Design review: a minibinder against a Chitinophagaceae BPL/LPL catalytic domain

The target is a BPL/LPL catalytic domain-containing protein from Chitinophagaceae, possibly one domain of a longer chain. Its site is a β-strand, open to backbone pairing and flanked by helices and loops.

Target sequence: MGQLQEQKAVHGQVYFALEQTAGKGQMGKQWISEPASNIMASIVLETSGLAHSDQFFLSMAMALGCRHWFAEYAGEETLVKWPNDLYWRDRKAGGILIENKWLGAEWQFAVVGIGININQKVFPDTPRKAVSLRQITGREMDLLQELRRLCNSLELRWQQLLHGRYKEIFSDYQRYLFGRDQLCRLRKNNIVFETRIKGVSITGELQTQDQVDRQFKVGEIEWL

Starting minibinder, 63 residues: MKEVYIIMASDSGMILLVPLPLTPEEEEEIRRNGIAGEEDDERFRIMIVTKEAYEALRERLLR

A model of the two together, with the target as the first chain:
Amino acid sequence: MGQLQEQKAVHGQVYFALEQTAGKGQMGKQWISEPASNIMASIVLETSGLAHSDQFFLSMAMALGCRHWFAEYAGEETLVKWPNDLYWRDRKAGGILIENKWLGAEWQFAVVGIGININQKVFPDTPRKAVSLRQITGREMDLLQELRRLCNSLELRWQQLLHGRYKEIFSDYQRYLFGRDQLCRLRKNNIVFETRIKGVSITGELQTQDQVDRQFKVGEIEWL
Amino acid sequence: MKEVYIIMASDSGMILLVPLPLTPEEEEEIRRNGIAGEEDDERFRIMIVTKEAYEALRERLLR
């Protein structure tokens, strides 16, 4: 009785708080990009109906939502670099960061930060090249229209997860995994090694093969 | 164009918090149609908020 009503009450409280709290403090520093150029969104999802073990499936679903939407313009060379980076060919098009919020053992919210390059024309000259939709399509994109389309894509993937369609999410993530079956160079504990990307485990570890089979958790390796 | 702080909410409970550059015409369209009506896409309600309200909500949700 109380949890379902509390979830709706929390949603409604968010609306009321937004309407009431004009003129309060400043917070939240910075994510810095050219504001007129890109989509920079924070997405709040109520996760009380999900299991703790669904955390990576949420990550996969959100990455796939971004990938599918972006690929409508950029095509099949749009891939997800494990765990949550959006790539087109060898260039980074965006990234996703997920922060989970707990009340005790209960997973109450996930906050999904999404940054996607849309209209940015010039990027710093760095070893990891970037790209925008404008650069790929040759035209300036309507950010409000694209935000609505991105939201629809994310909603579809969110619904897949809520309905327990884990196999579909997992299969698509594997299909669109950047670098799958290709050699790459990774660093762990200051040791650089060459290995082949084989896939992702059901718990979200990166799977590789060289002289041995290996698995890595998020944060254990650096791509070179 | 100026950066406008937008909240989008769906019936499924997905809430997006977005700073987005809008033309004056786009801003007026959202203020007229987005808060009360769900007239654009019934999957999402769109509301423009002040920067202070956006940041205050974001802080509460991220804490």

The binder's second strand pairs with the target's, I15 and L17 making backbone hydrogen bonds to target V44 and S42. All structures and changes in binding here come from computation, not measurement. Each mutant is compared with the parent sequence, the best design up to that point. Residues belong to the binder unless marked as the target's.

1. Under I48->V and L61->F, the interface is predicted to weaken, and the parent sequence stays. Position 48, in the third strand, has no stable contact either way. In the second helix, F61 keeps leucine's contact with target V44 and adds target F109, while S12 gains a hydrogen bond to target W158. These gains do not explain the decline.

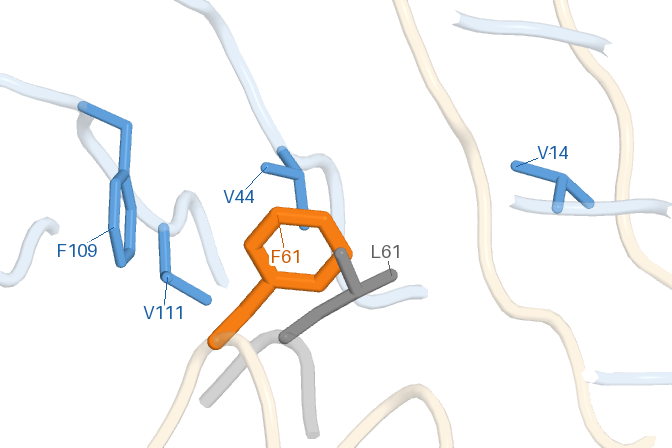
L61->F near target V44 and F109, with the old side chain gray, the new one orange and target residues blue. The close-ups each come from a single predicted structure, whose polar contacts are dashed; the description keeps to bonds found in a majority of the models.

2. The prediction for L17->K, L20->Y and E55->Y is a large setback. The mutant cannot be placed reliably on the target. In the parent sequence, L17 lies against target S42, L20 meets target L143 and L144, and E55 has no lasting contact. Added charge or bulk on the pairing strand is a plausible cause.

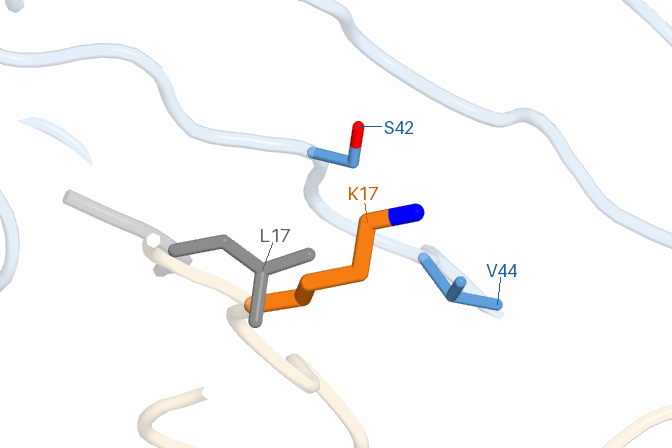
L17->K beside target S42 and V44.

3. Carrying E3->L, F44->Y and M47->H, the binder is expected to attach more firmly. L3 gives the first strand a nonpolar contact with target I32 that glutamate lacked. Y44 stays against target C151 and adds hydrogen bonds to the side chain and backbone of target N152, as suits a ring with a hydroxyl. Position 47 moves from target Y15 to target L18. The pose shifts, with R43 bonding to target N152, L61 reaching target F109 and E26 leaving target L144. All three substitutions carry forward, though their separate contributions are unknown.

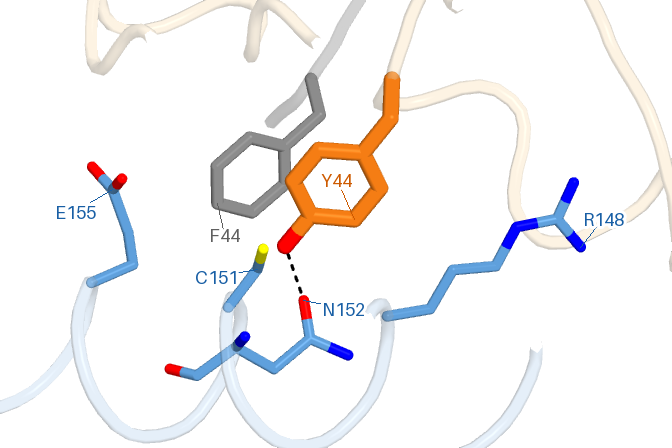
F44->Y among target R148, C151, N152 and E155.

4. The I35->D, T50->S and L61->Y mutant is likely to bind about as well as the parent sequence, which is retained. Loop positions 35 and 50 have no stable contact before or after, and Y61 covers target V44 and F109 as leucine does. In a shifted pose, L17 and E26 regain packing while R43 loses its hydrogen bond, changes that may offset each other.

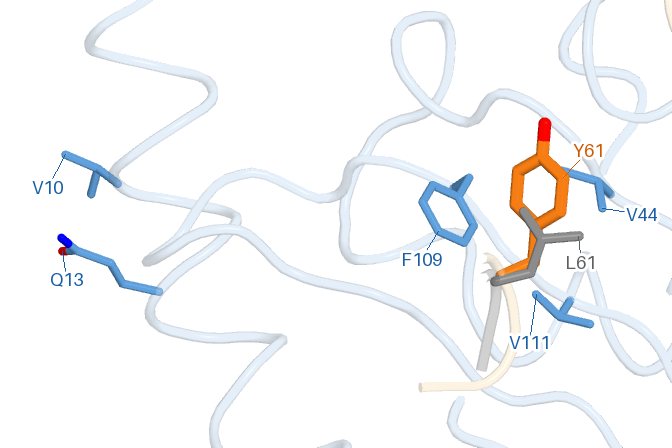
L61->Y with target V44, F109 and V111.

5. With M8->E, L62->G and R63->Q, the modelled interface becomes far weaker, and no dependable pose emerges. In the parent sequence, M8 rests on target L147 and C151. L62 contacts target V111 and bonds through its backbone to target K101, which R63 only grazes. Burying a carboxylate in the nonpolar patch at position 8 is probably costly, and glycine may also fray the helix end.

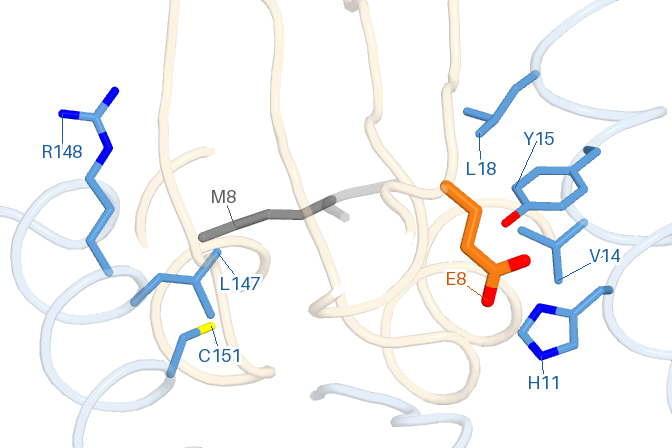
M8->E laid onto the earlier pose, near target L18, L147 and C151.

6. For L57->H and L62->Q, the computed result is a severe setback, with the binder's placement uncertain. Both substitutions make the second helix more polar, where L57 had met target Q13 and V14 and L62 had met target V111. Lost hydrophobic packing is a reasonable explanation, though it need not apply equally to both positions.

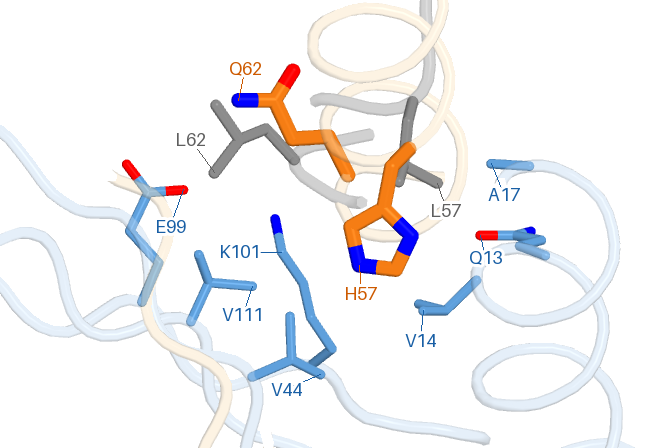
L57->H and L62->Q overlaid on the earlier pose, with target Q13, V14, K101 and V111.

7. With L61->I and L62->A, the binder is predicted to hold about as firmly as before, so the parent sequence stands. A62 loses the contact with target V111 and the hydrogen bond to target K101. As the pose shifts, I61 keeps target V44 and trades target F109 for target V111, perhaps covering for the shorter neighbor. Leucine at 62 thus appears dispensable in this setting.

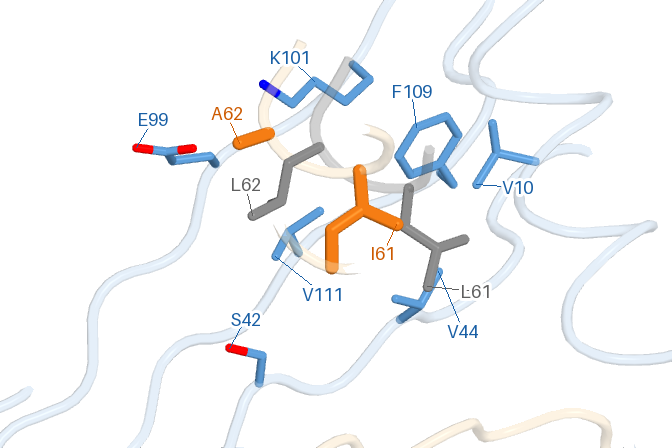
L61->I and L62->A near target V44, K101, F109 and V111.

8. The A9->I and L16->I mutant is predicted to bind more avidly than the parent sequence. I9 brushes target V14, where alanine had no stable contact, and I16 keeps leucine's partners, target I43 and C151. Elsewhere I15 gains target H11 and T50 gains target T21, while M8 loses target C151. The substituted residues' contacts change little, so the benefit may come from β-branched side chains steadying the first and second strands. Both substitutions carry forward.

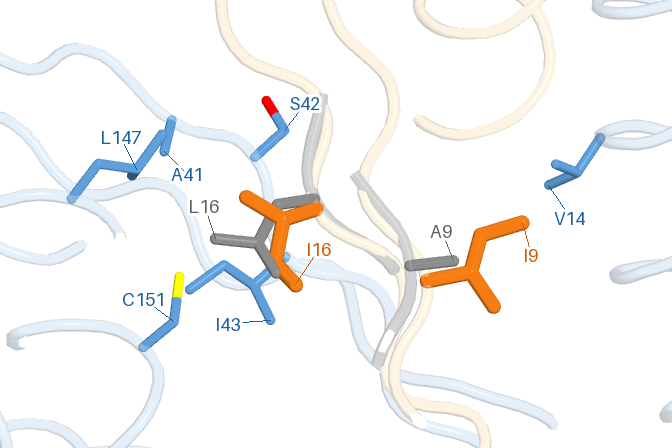
L16->I and A9->I with target V14, I43 and C151.

9. Under K2->R and R31->I, the computed interface is neither clearly stronger nor weaker, and neither substitution is kept. K2 lies against target W31, whereas arginine only skims target G28, K29 and I32. In the first helix, I31 gives up a faint contact with target G25 and Q26. E42 also comes near the like-charged target E155. These loop contacts seem to contribute little.

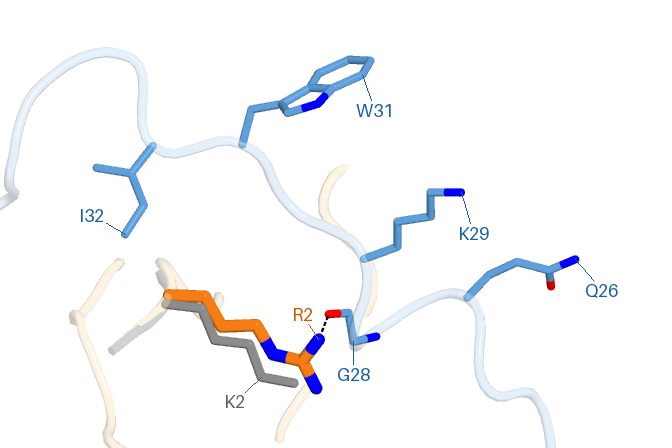
K2->R beside target G28, K29, W31 and I32.

10. S12->Y with G13->H amounts to a major predicted setback, leaving no trustworthy pose. In the parent sequence, S12 hydrogen-bonds to target E155, and G13 lightly touches target H11 and V44 at the start of the pairing strand. Large rings may crowd this turn, or the backbone may need glycine's flexibility.

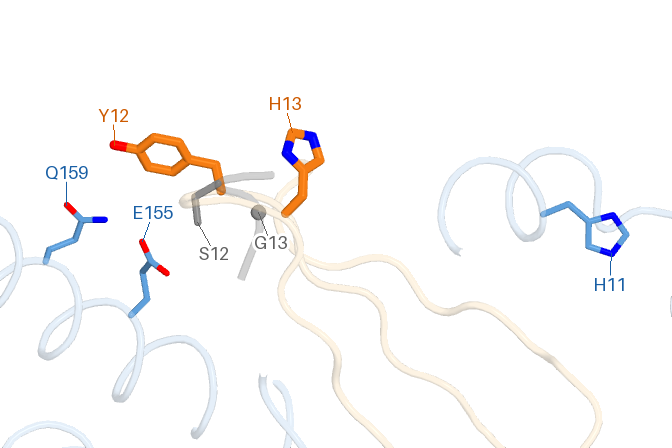
G13->H and S12->Y near target H11, E155 and Q159.

11. Carrying I16->L, V49->H and K51->G, the binder is expected to attach far less firmly, and its position is unresolved. Before the change, I16 meets target I43 and C151, V49 sits on target L18 and T21, and K51 packs against and hydrogen-bonds to target Q30. Earlier designs dock with L16, so suspicion falls more on the larger, polar residue at 49 or the missing side chain at 51.

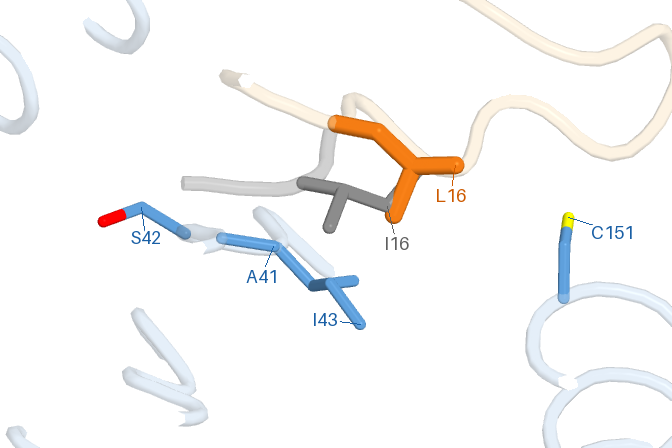
I16->L with target A41, S42, I43 and C151.

12. The I15->L and H47->F mutant is predicted to bind much less avidly than the parent sequence. L15 keeps its backbone pairing and packing with target V44 but loses target H11 and V14. F47 leaves target L18 and scarcely reaches target H11. The pose shifts, costing V49 and T50 contacts with target T21, and L57 its contact with target Q13. Together these losses suggest a loosened hold on the target's N-terminal helical region.

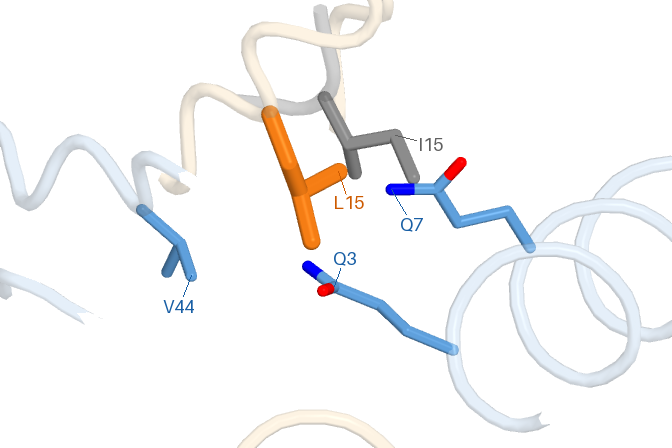
I15->L with target Q3, Q7 and V44, the old binder laid onto the new pose.

13. Under L3->E, H47->M and L61->Y, the interface is predicted to become much weaker. E3 loses target I32, although M47 contacts target V14, Y15 and L18, and Y61 adds target V44 to target F109. In the shifted pose, L20 gains target A36, but I15 loses target H11 and V18 loses target A41 and L147. Since Y61 is tolerated in mutant 4, the two reversions are the likelier cause, possibly through poorer seating of the pairing strand.

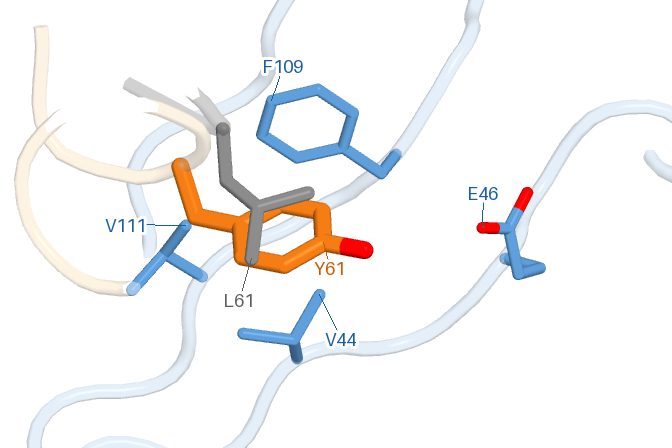
L61->Y with target V44, E46, F109 and V111, the old binder laid onto the new pose.

14. E26->Q with I35->E is computed to be a neutral change, and the parent sequence stays. Q26 replaces a like-charge approach to target D142 with a hydrogen bond and also rests on target L144. Position 35 still has no stable contact. Y44 loses its bond to the backbone of target N152, which may cancel the local gain.

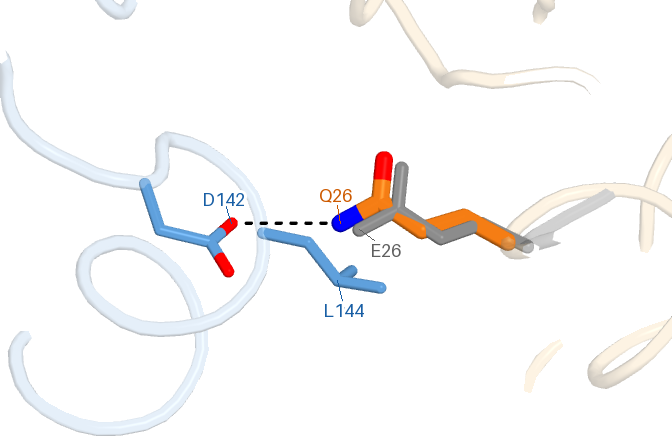
E26->Q beside target D142 and L144.

15. Carrying I15->M and R60->Q, the binder is expected to attach with about equal firmness, and neither substitution is adopted. Flexible, nonpolar M15 preserves the backbone pairing and the contacts with target H11, V14 and V44. Q60 loses arginine's hydrogen bond and packing with target Q13, and V49 leaves target T21, apparently at little net cost.

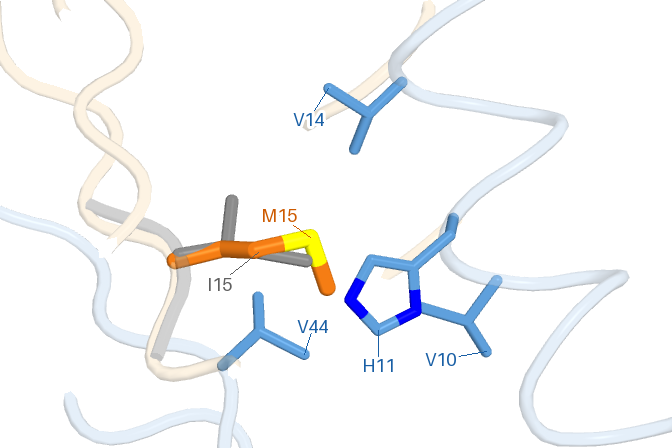
I15->M among target V10, H11, V14 and V44.

16. The L17->T, I46->M and A53->E mutant is modelled as binding far less avidly than the parent sequence. T17 keeps the pairing with target S42 and adds a hydrogen bond to its backbone, while M46 turns a marginal contact into packing with target L144 and R148. However, E53 loses alanine's contact with target A17. The pose shifts, H47 leaves target L18, and V49 and T50 lose contacts with target T21. A larger, charged residue at 53 may push this face away, though its effect is not isolated.

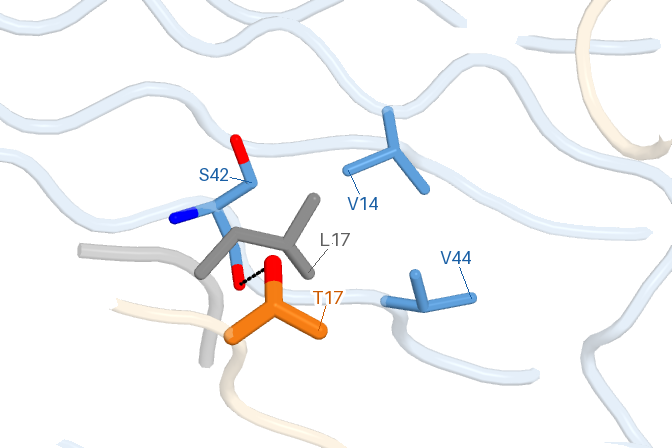
L17->T near target V14, S42 and V44.

The best design overall is mutant 8, which carries E3->L, A9->I, L16->I, F44->Y and M47->H. It is predicted to bind far better than the starting design, with a confidently modelled interface.

Final sequence: MKLVYIIMISDSGMIILVPLPLTPEEEEEIRRNGIAGEEDDERYRIHIVTKEAYEALRERLLR

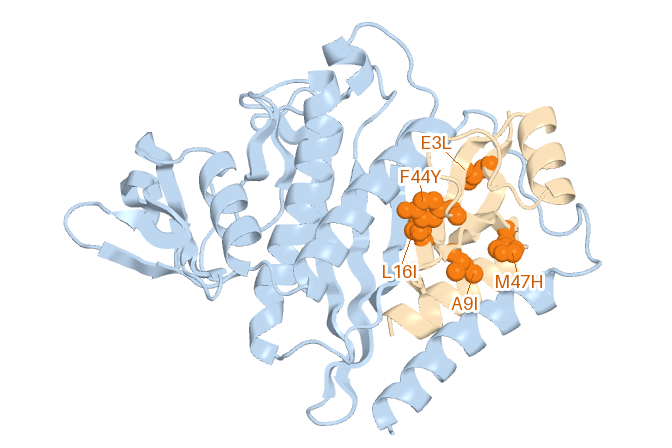
The final complex, with the target pale blue, the binder pale orange and side chains that differ from the start as orange spheres.

The predictions favor a nonpolar strand paired with target S42 and V44. M14, I16, V18 and L20, helped by M8, cover the hydrophobic surface around target I43, L143, L147, C151 and W158. Isoleucine or methionine at 15 reaches target H11 and V14. Isoleucines at 9 and 16 are favored as a pair. Also favored together are leucine at 3 against target I32, a hydrogen-bonding tyrosine at 44 by target N152, and histidine at 47 on target L18.

The models also favor keeping the small S12 and G13 at the turn, and V49, T50, A53 and L57 close to the target's surface from Q13 to T21. Positions 2, 26, 31, 35 and 60 look more permissive, and aromatic residues at 61 bring no predicted gain. The changes to avoid are charge at 8, 17 or 53, bulk at the turn, and histidine at 49 or 57, although each warning rests on mutants with several substitutions. Added local contacts do not ensure better predicted binding, particularly when the pose shifts and packing is lost elsewhere.